Fitting a helical minibinder to a bacterial YdhG-like protein

How can a small helical protein cover a surface that mixes greasy side chains with charged ones? Burying tyrosine and methionine rewards a close fit, whereas taking water away from a charge is costly unless a partner replaces it. Our site, on a bacterial YdhG-like domain-containing protein, poses both problems.

Target sequence: MQSKATTVDQYLASLPEDRRAALSAVRAVILKNLDGNYEEGMQYGMIGYYVPHSVFPAGYHVDPKQPLPFASLASQKNHMAVYLMCVYGQSEQEQWFREAWAKTGKKLDMGKSCVRFKKLEDVALDVIGEAIRRTPAKKYIAHYTSAIRSPEKKKAPGAAKSKPAAKSKPAAKSKPAAKSKPAAKKRV

Starting 66-residue binder: QGKKPDKALLFLLDVFLDIVKNTEVEEAEAALRMFEDLMRKGGVEDYSKVKSMHKEAVSIVRRKQQ

The predicted pose of the binder on its target:
């Protein structure tokens, strides 16, 4: 459910007691294992975990005003969900996650981007915690940065290959933060 | 043929499609708007998989509006 709450505590307070208790328990596990360079807050109407602009100034490349999303926790109409970028599209981590969950004897209701649960006892809390712990922000940023530099993006810069110093028509495309600069301005 | 979404963009599109499927009509409409915003900002709206996901999301929202 996409909430209008502006704080995580307001979001949780708005839920029925059973949903609030279950999400609070999952929240506690996430926070215990969350690298200090992540933040918690409301994002996309859910409890969000993200890399703040103070740590990764580029933000989310599709919408740079948003901090880089890492995970989310929400109460939906018929279930609760945790959305985990750390196991999405990372085949080794996804395989480990599924195997670790299976070893708990609990059923895994996992979509492409989420784990769904109806009751706290259905959740392999230690497996979620370990997935979070294994993915400190520096590691996530590296995987994210690598993912957005797919072969398609490589083509565009290659086609525009110019000469020296990275500077064709400025600003145009690769737009590095207008900041990297100055060195060039002094020496040239 | 449209531009293929990178993995991070595809993850978020899957998140919002999941929300569309599993919430009330007002929130599903908001999630569809976010899906459409991300799809367009990413320039991937013409890629076949994204078109299919978008068509599914629109269909679900329309059914919830009835």
């Amino acid at each position: 459910m996409q909430s209008k709450a502006t704080t995580v505590d307001q979001y949780l307070a708005s839920l029925p007691e059973d949903r609030r208790a279950a999400l609070s328990a999952v929240r506690a596990v996430i926070l215990k294992n969350l690298d200090g360079n992540y933040e918690e807050g409301m994002q996309y109407g859910m409890i969000g975990y993200y890399v703040p602009h103070s740590v990764f100034p580029a933000g989310y490349h599709v919408d740079p005003k948003q901090p880089l999303p890492f995970a989310s926790l929400a109460s939906q109409k018929n279930h609760m969900a945790v959305y985990l970028m750390c196991v999405y599209g990372q085949s080794e981590q996804e395989q480990w996650f599924r195997e670790a969950w299976a070893k708990t004897g609990k059923k895994l209701d996992m979509g492409k981007s989420c784990v769904r649960f109806k009751k706290l006892e259905d959740v392999a809390l230690d497996v979620i915690g370990e997935a979070i712990r294994r993915t400190p922000a520096k590691k996530y940023i590296a995987h994210y940065t690598s993912a957005i530099r797919s072969p398609e993006k490589k083509k565009a810069p290659g086609a525009a290959k110019s000469k020296p110093a990275a500077k064709s028509k400025p600003a145009a495309k690769s737009k590095p933060a207008a900041k990297s600069k100055p060195a060039a301005k002094k020496r040239v | 043929q449209g531009k293929k979404p990178d993995k991070a963009l595809l993850f978020l599109l899957d998140v919002f499609l999941d929300i569309v499927k599993n919430t009330e009509v007002e929130e599903a409409e908001a999630a569809l708007r976010m899906f459409e915003d991300l799809m367009r900002k990413g320039g991937v709206e013409d890629y076949s998989k994204v078109k299919s996901m978008h068509k599914e999301a629109v269909s679900i929202v329309r059914r919830k509006q009835q």

All structures and outcomes here are computed, and none has been tested by experiment. Mutations are always in the binder, and each mutant is compared with the parent sequence, meaning the best design so far.

1. Consider D6K/E27W/K41I. Predicted affinity is greatly lowered. In the parent, D6 hydrogen-bonds to target H61, E27 touches target Q2, and K41 pairs with target D63. The mutant cannot be placed reliably, so lost polar pairing is only a plausible cause.

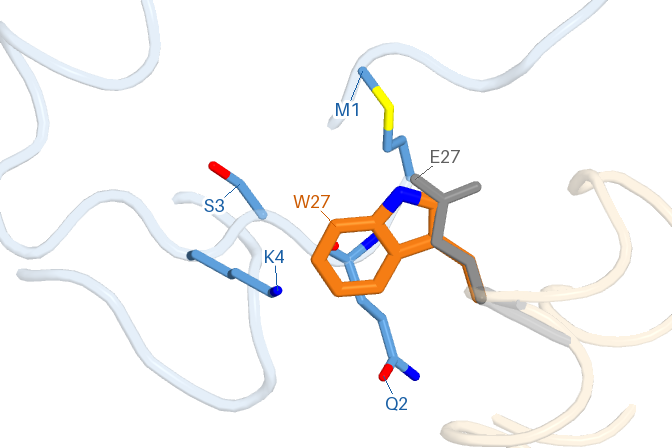
E27W overlaid on the parent pose near target M1 and Q2, with the old side chain gray, the new orange and target residues blue. In every panel, a dashed line is a polar contact in that particular model; some don't hold up in repeat predictions, and the text doesn't count them.

2. For L10T/L12P, predicted binding is much lower, with no dependable pose. Binder L10 only grazes target Y88, but L12 rests against target Y60 and P69. Proline probably sacrifices that packing and distorts the first helix.

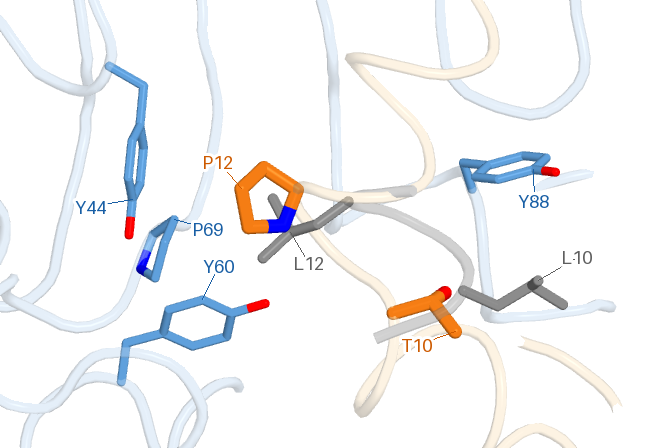
L10T/L12P beside target Y60, P69 and Y88.

3. Here's my read on F11H/N22T: probably a loss in predicted affinity. Binder T22 preserves the backbone hydrogen bond to target K77. At position 11, histidine keeps target M85 and Y88 but loses Y83, L84 and S113, suggesting that a smaller, more polar ring fills this pocket poorly.

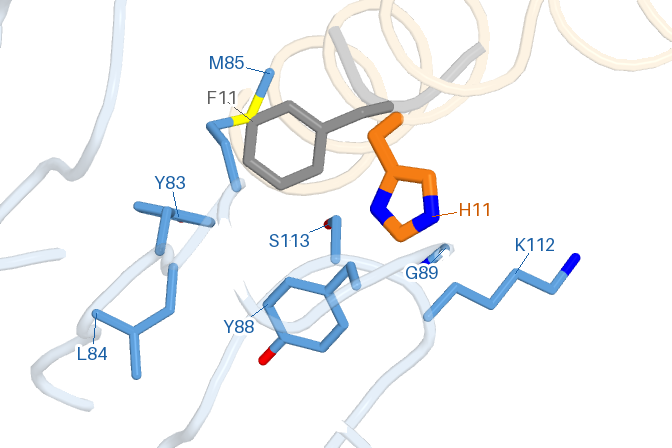
F11H among target Y83, L84, M85 and Y88.

4. Consider F16I/D18L/I19N. Modelled affinity falls steeply, and no clear pose emerges. Parent F16 and I19 cover target Y44 and M46, while D18 hydrogen-bonds to target Y83 and pairs with R116. Leucine can make neither polar interaction, which may contribute.

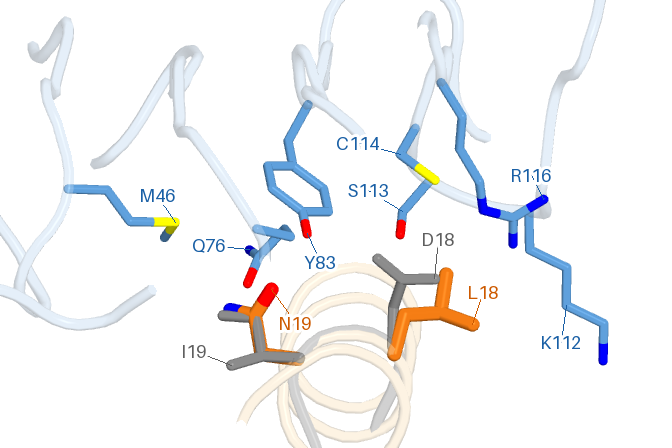
D18L/I19N overlaid on the parent pose near target M46, Y83 and R116.

5. For K4I/D18F/E24Y, computed binding is much lower and the placement uncertain. Binder K4 hardly engages the target, but D18 and E24 form salt bridges with target R116 and K77. Aromatic rings probably cannot compensate for removing both acids.

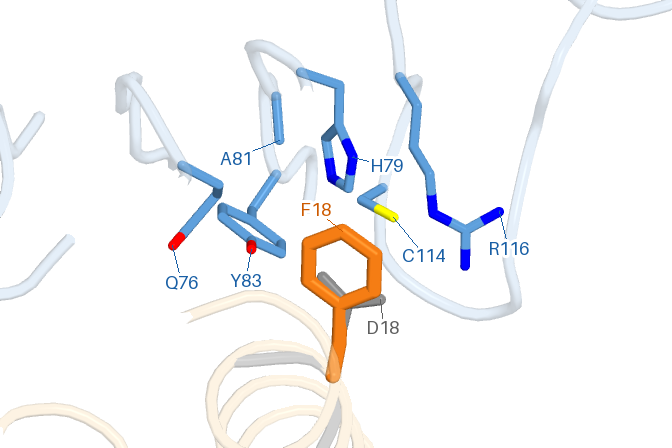
D18F overlaid on the parent pose near target H79, Y83 and R116.

6. My read on D6E/L12F/I19F: probably a loss in modelled affinity. Binder F19 reaches beyond target M46 to Q2, A74, Q76 and Y83. However, E6 lacks the hydrogen bond to target H61, and F12 loses target Y60. The added packing apparently fails to repay the losses.

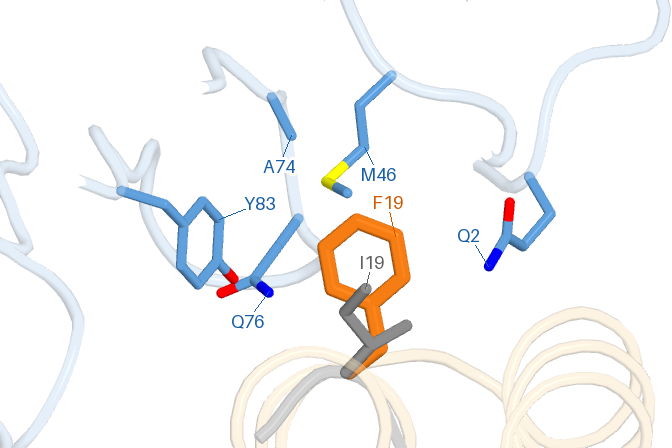
I19F among target Q2, M46, Q76 and Y83.

7. Consider F11W/I19V. Predicted affinity is raised. Tryptophan keeps phenylalanine's contacts and adds target P69, F70 and A71, while V19 merely brushes target M46. Fuller occupation of the pocket is the likely explanation, although neither mutation is tested alone. This mutant becomes the parent sequence.

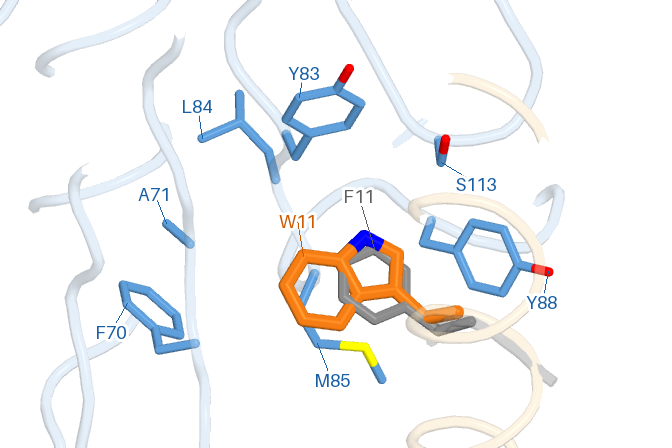
F11W among target F70, A71, Y83 and M85.

8. For K3F/K7A/A8K, expected binding is much lower. Binder F3 finds the target's lysine-rich tail, but A7 gives up close packing with target M85 and Y88 and a hydrogen bond to the Y88 backbone. Binder K8 hydrogen-bonds to target P69 and Y140, yet its charge sits in largely nonpolar surroundings, probably at a cost.

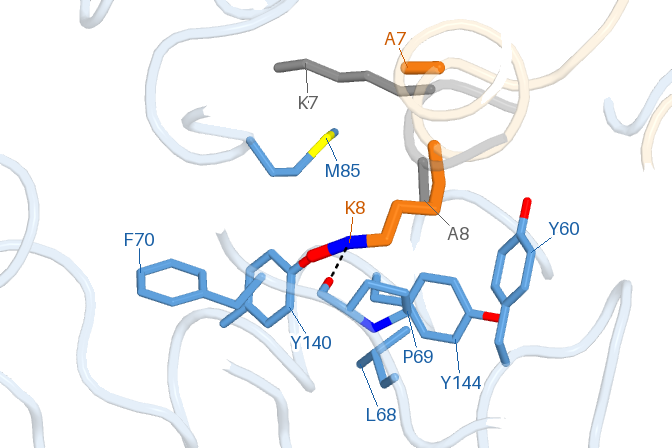
K7A/A8K near target Y60, P69, M85 and Y144.

9. My read on D6L/L10P/E24Q: probably a large loss in predicted affinity. The hydrogen bond from position 6 to target H61 disappears, as does the salt bridge from position 24 to target K77. Binder P10 still touches target Y88 but may strain its own helix.

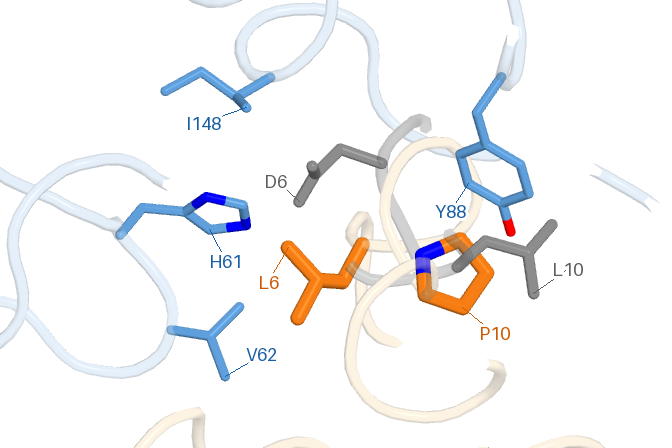
D6L/L10P near target H61, Y88 and I148.

10. Consider K7R/N22A/L38V. Computed affinity is sharply lowered, without a trustworthy pose. Parent K7 lies against target M85 and Y88, N22 meets target Q76, K77 and H79, and L38 makes only glancing contact. These contacts do not reveal which mutation matters.

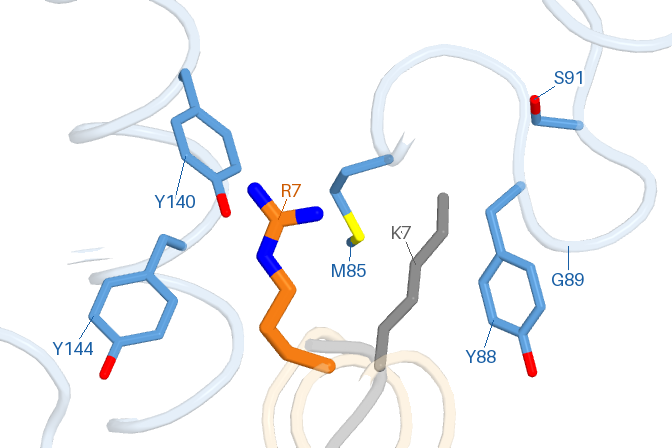
K7R overlaid on the parent pose near target M85, Y88 and G89.

11. For D14E/F16M/D37K, predicted binding is higher. Binder E14 stays against target Y88 and K112, though without the former hydrogen bonds, and M16 retains target Y44. D37K turns a like-charge encounter with target D63 into a salt bridge, an appealing but unisolated explanation. All three mutations enter the parent sequence.

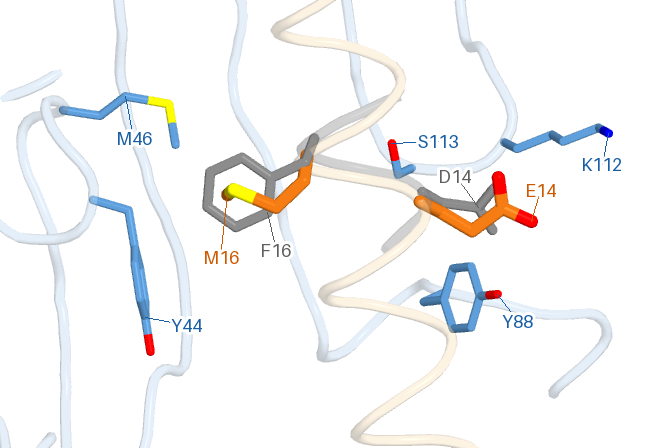
D14E/F16M near target Y44, Y88 and K112.

12. My read on E14I/N22L/K41R: probably a large loss in computed affinity. Binder R41 gains a salt bridge to target D63, but L22 loses target Q76 and the backbone bond to K77. Binder I14 keeps its neighbours while removing an acid beside target K112. These polar losses may dominate.

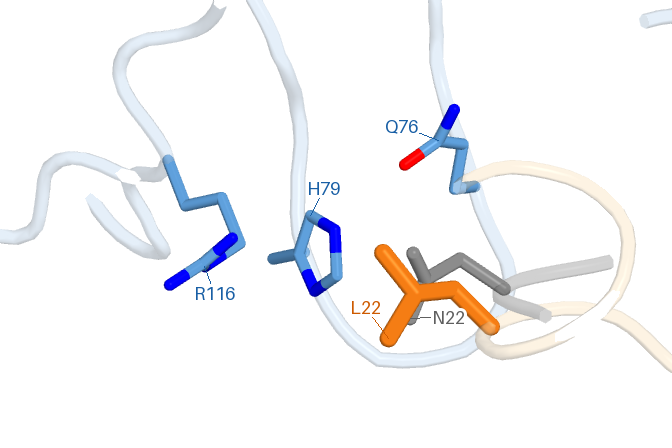
N22L near target Q76, H79 and R116.

13. Consider W11Y/L12A. Predicted affinity drops a long way. Tyrosine hydrogen-bonds to the backbone of target S113 but abandons P69, F70, Y83 and L84. Alanine scarcely reaches target Y60 and loses Y44. Together they probably leave the hydrophobic centre underfilled.

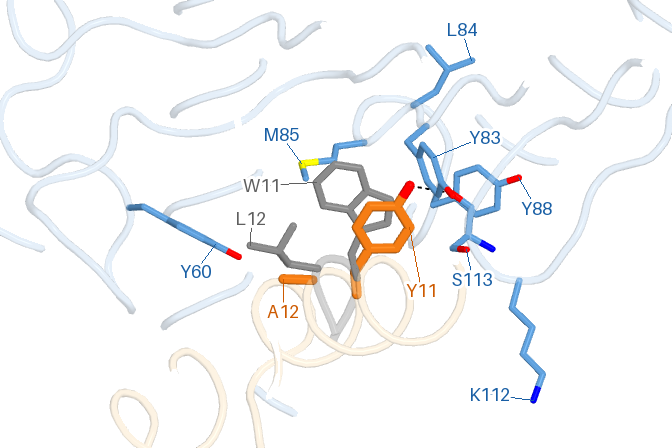
W11Y/L12A near target Y60, Y83, M85 and S113.

14. For W11L/E24D, modelled binding is much lower. Leucine also loses target P69, F70, Y83 and L84, consistent with a pocket that prefers a large ring. Binder D24 keeps its charge but no longer contacts target K77, so reach may matter there too.

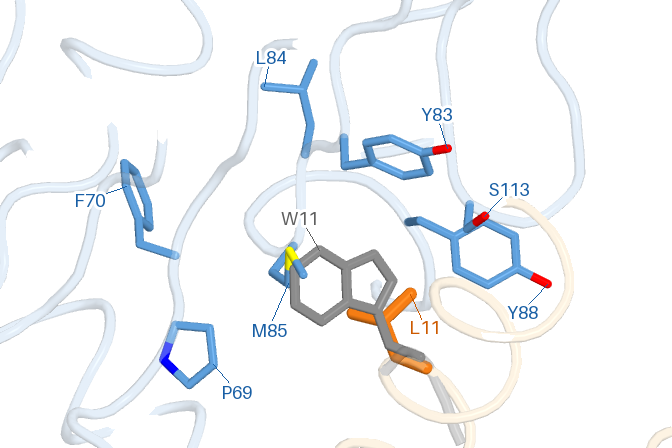
W11L among target P69, F70, Y83 and L84.

15. Here's my read on A8S/D18Y: probably a large loss in predicted affinity, with no settled pose. Parent A8 sits against target Y144, where serine would add polarity. Replacing D18 again removes the acid serving target Y83 and R116, a recurring suspect.

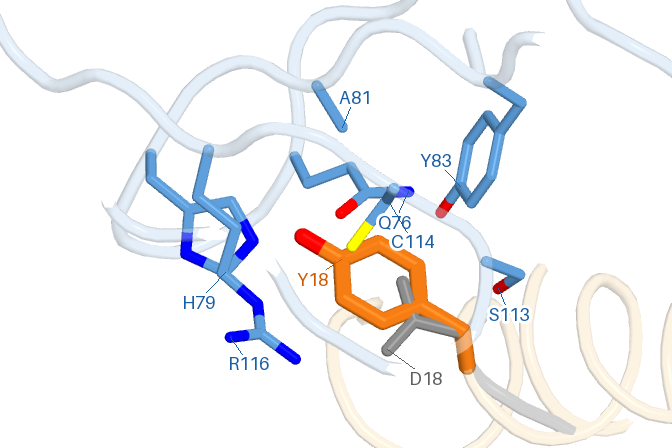
D18Y overlaid on the parent pose near target Q76, Y83 and R116.

16. Consider D6H/K7T/V15H. Expected affinity is greatly lowered. Binder H6 and T7 lack their predecessors' hydrogen bonds to target H61 and Y88, and H15 trades target Y83 for M46 and Q76. The binder shifts, and D18 loses its polar links to target Y83 and R116, suggesting that the disruption spreads.

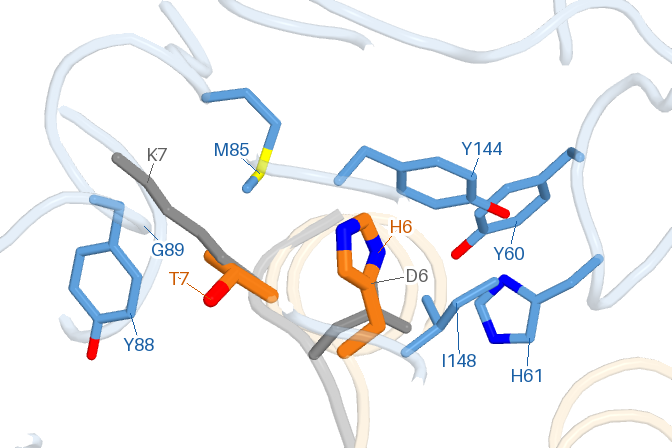
D6H/K7T near target H61, M85 and Y88, with the parent overlaid on the mutant pose.

17. For A8L/E27D/M34Y, predicted binding is higher. Binder L8 keeps target Y144 and adds packing against Y60 and M85, plausibly filling the space lysine occupied without burying a charge. Binder D27 engages target M1 and Q2, and Y34 retains target Y44, so credit may be shared. All three are carried forward.

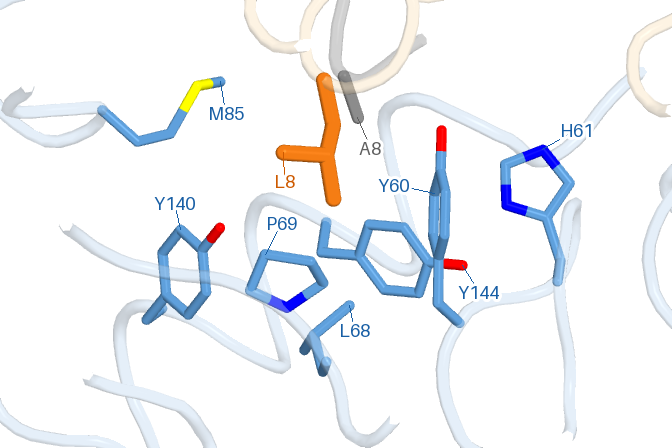
A8L among target Y60, M85 and Y144.

18. My read on A30S/A31L/K41R: probably a loss in modelled affinity. Binder S30 lets go of target Q2, L31 keeps it, and R41 repeats lysine's contacts with target V62 and D63. Elsewhere, binder E24 loses target K77 and N22 loses target H79, which the local contacts do not explain.

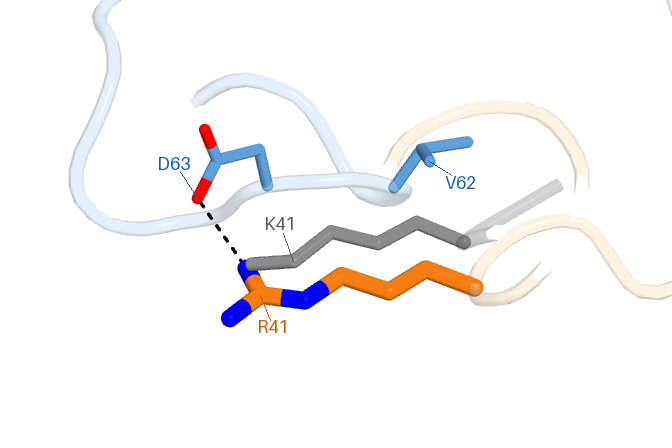
K41R beside target V62 and D63.

The best design is mutant 17, which carries A8L/F11W/D14E/F16M/I19V/E27D/M34Y/D37K. It has a confidently modelled interface and is predicted to bind far better than the start.

Final sequence: QGKKPDKLLLWLLEVMLDVVKNTEVEDAEAALRYFEKLMRKGGVEDYSKVKSMHKEAVSIVRRKQQ

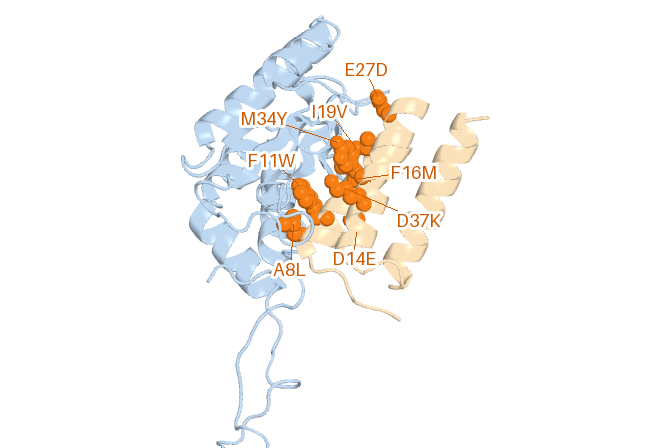
The final complex, with the target pale blue, the binder pale orange and side chains that differ from the start as orange spheres.

What does this target want? Since every mutant combines mutations, preferences at single positions are inferences. The predictions favor a hydrophobic face on the binder's first helix: tryptophan at 11 against target Y83, L84, M85 and Y88, leucines at 8 and 12 around target Y60, and compact valines at 15 and 19.

Around that face, they favor matched polar partners. Binder D18 serves target Y83 and R116, D6 hydrogen-bonds to target H61, N22 and E24 hold target K77, and lysines at 37 and 41 pair with target D63.

They disfavor proline in the first helix, smaller side chains at 11, a charge at 8, and hydrophobic or aromatic replacements for the acid at 18. Extra contacts alone do not ensure better predicted binding, especially when existing hydrogen bonds or salt bridges are lost.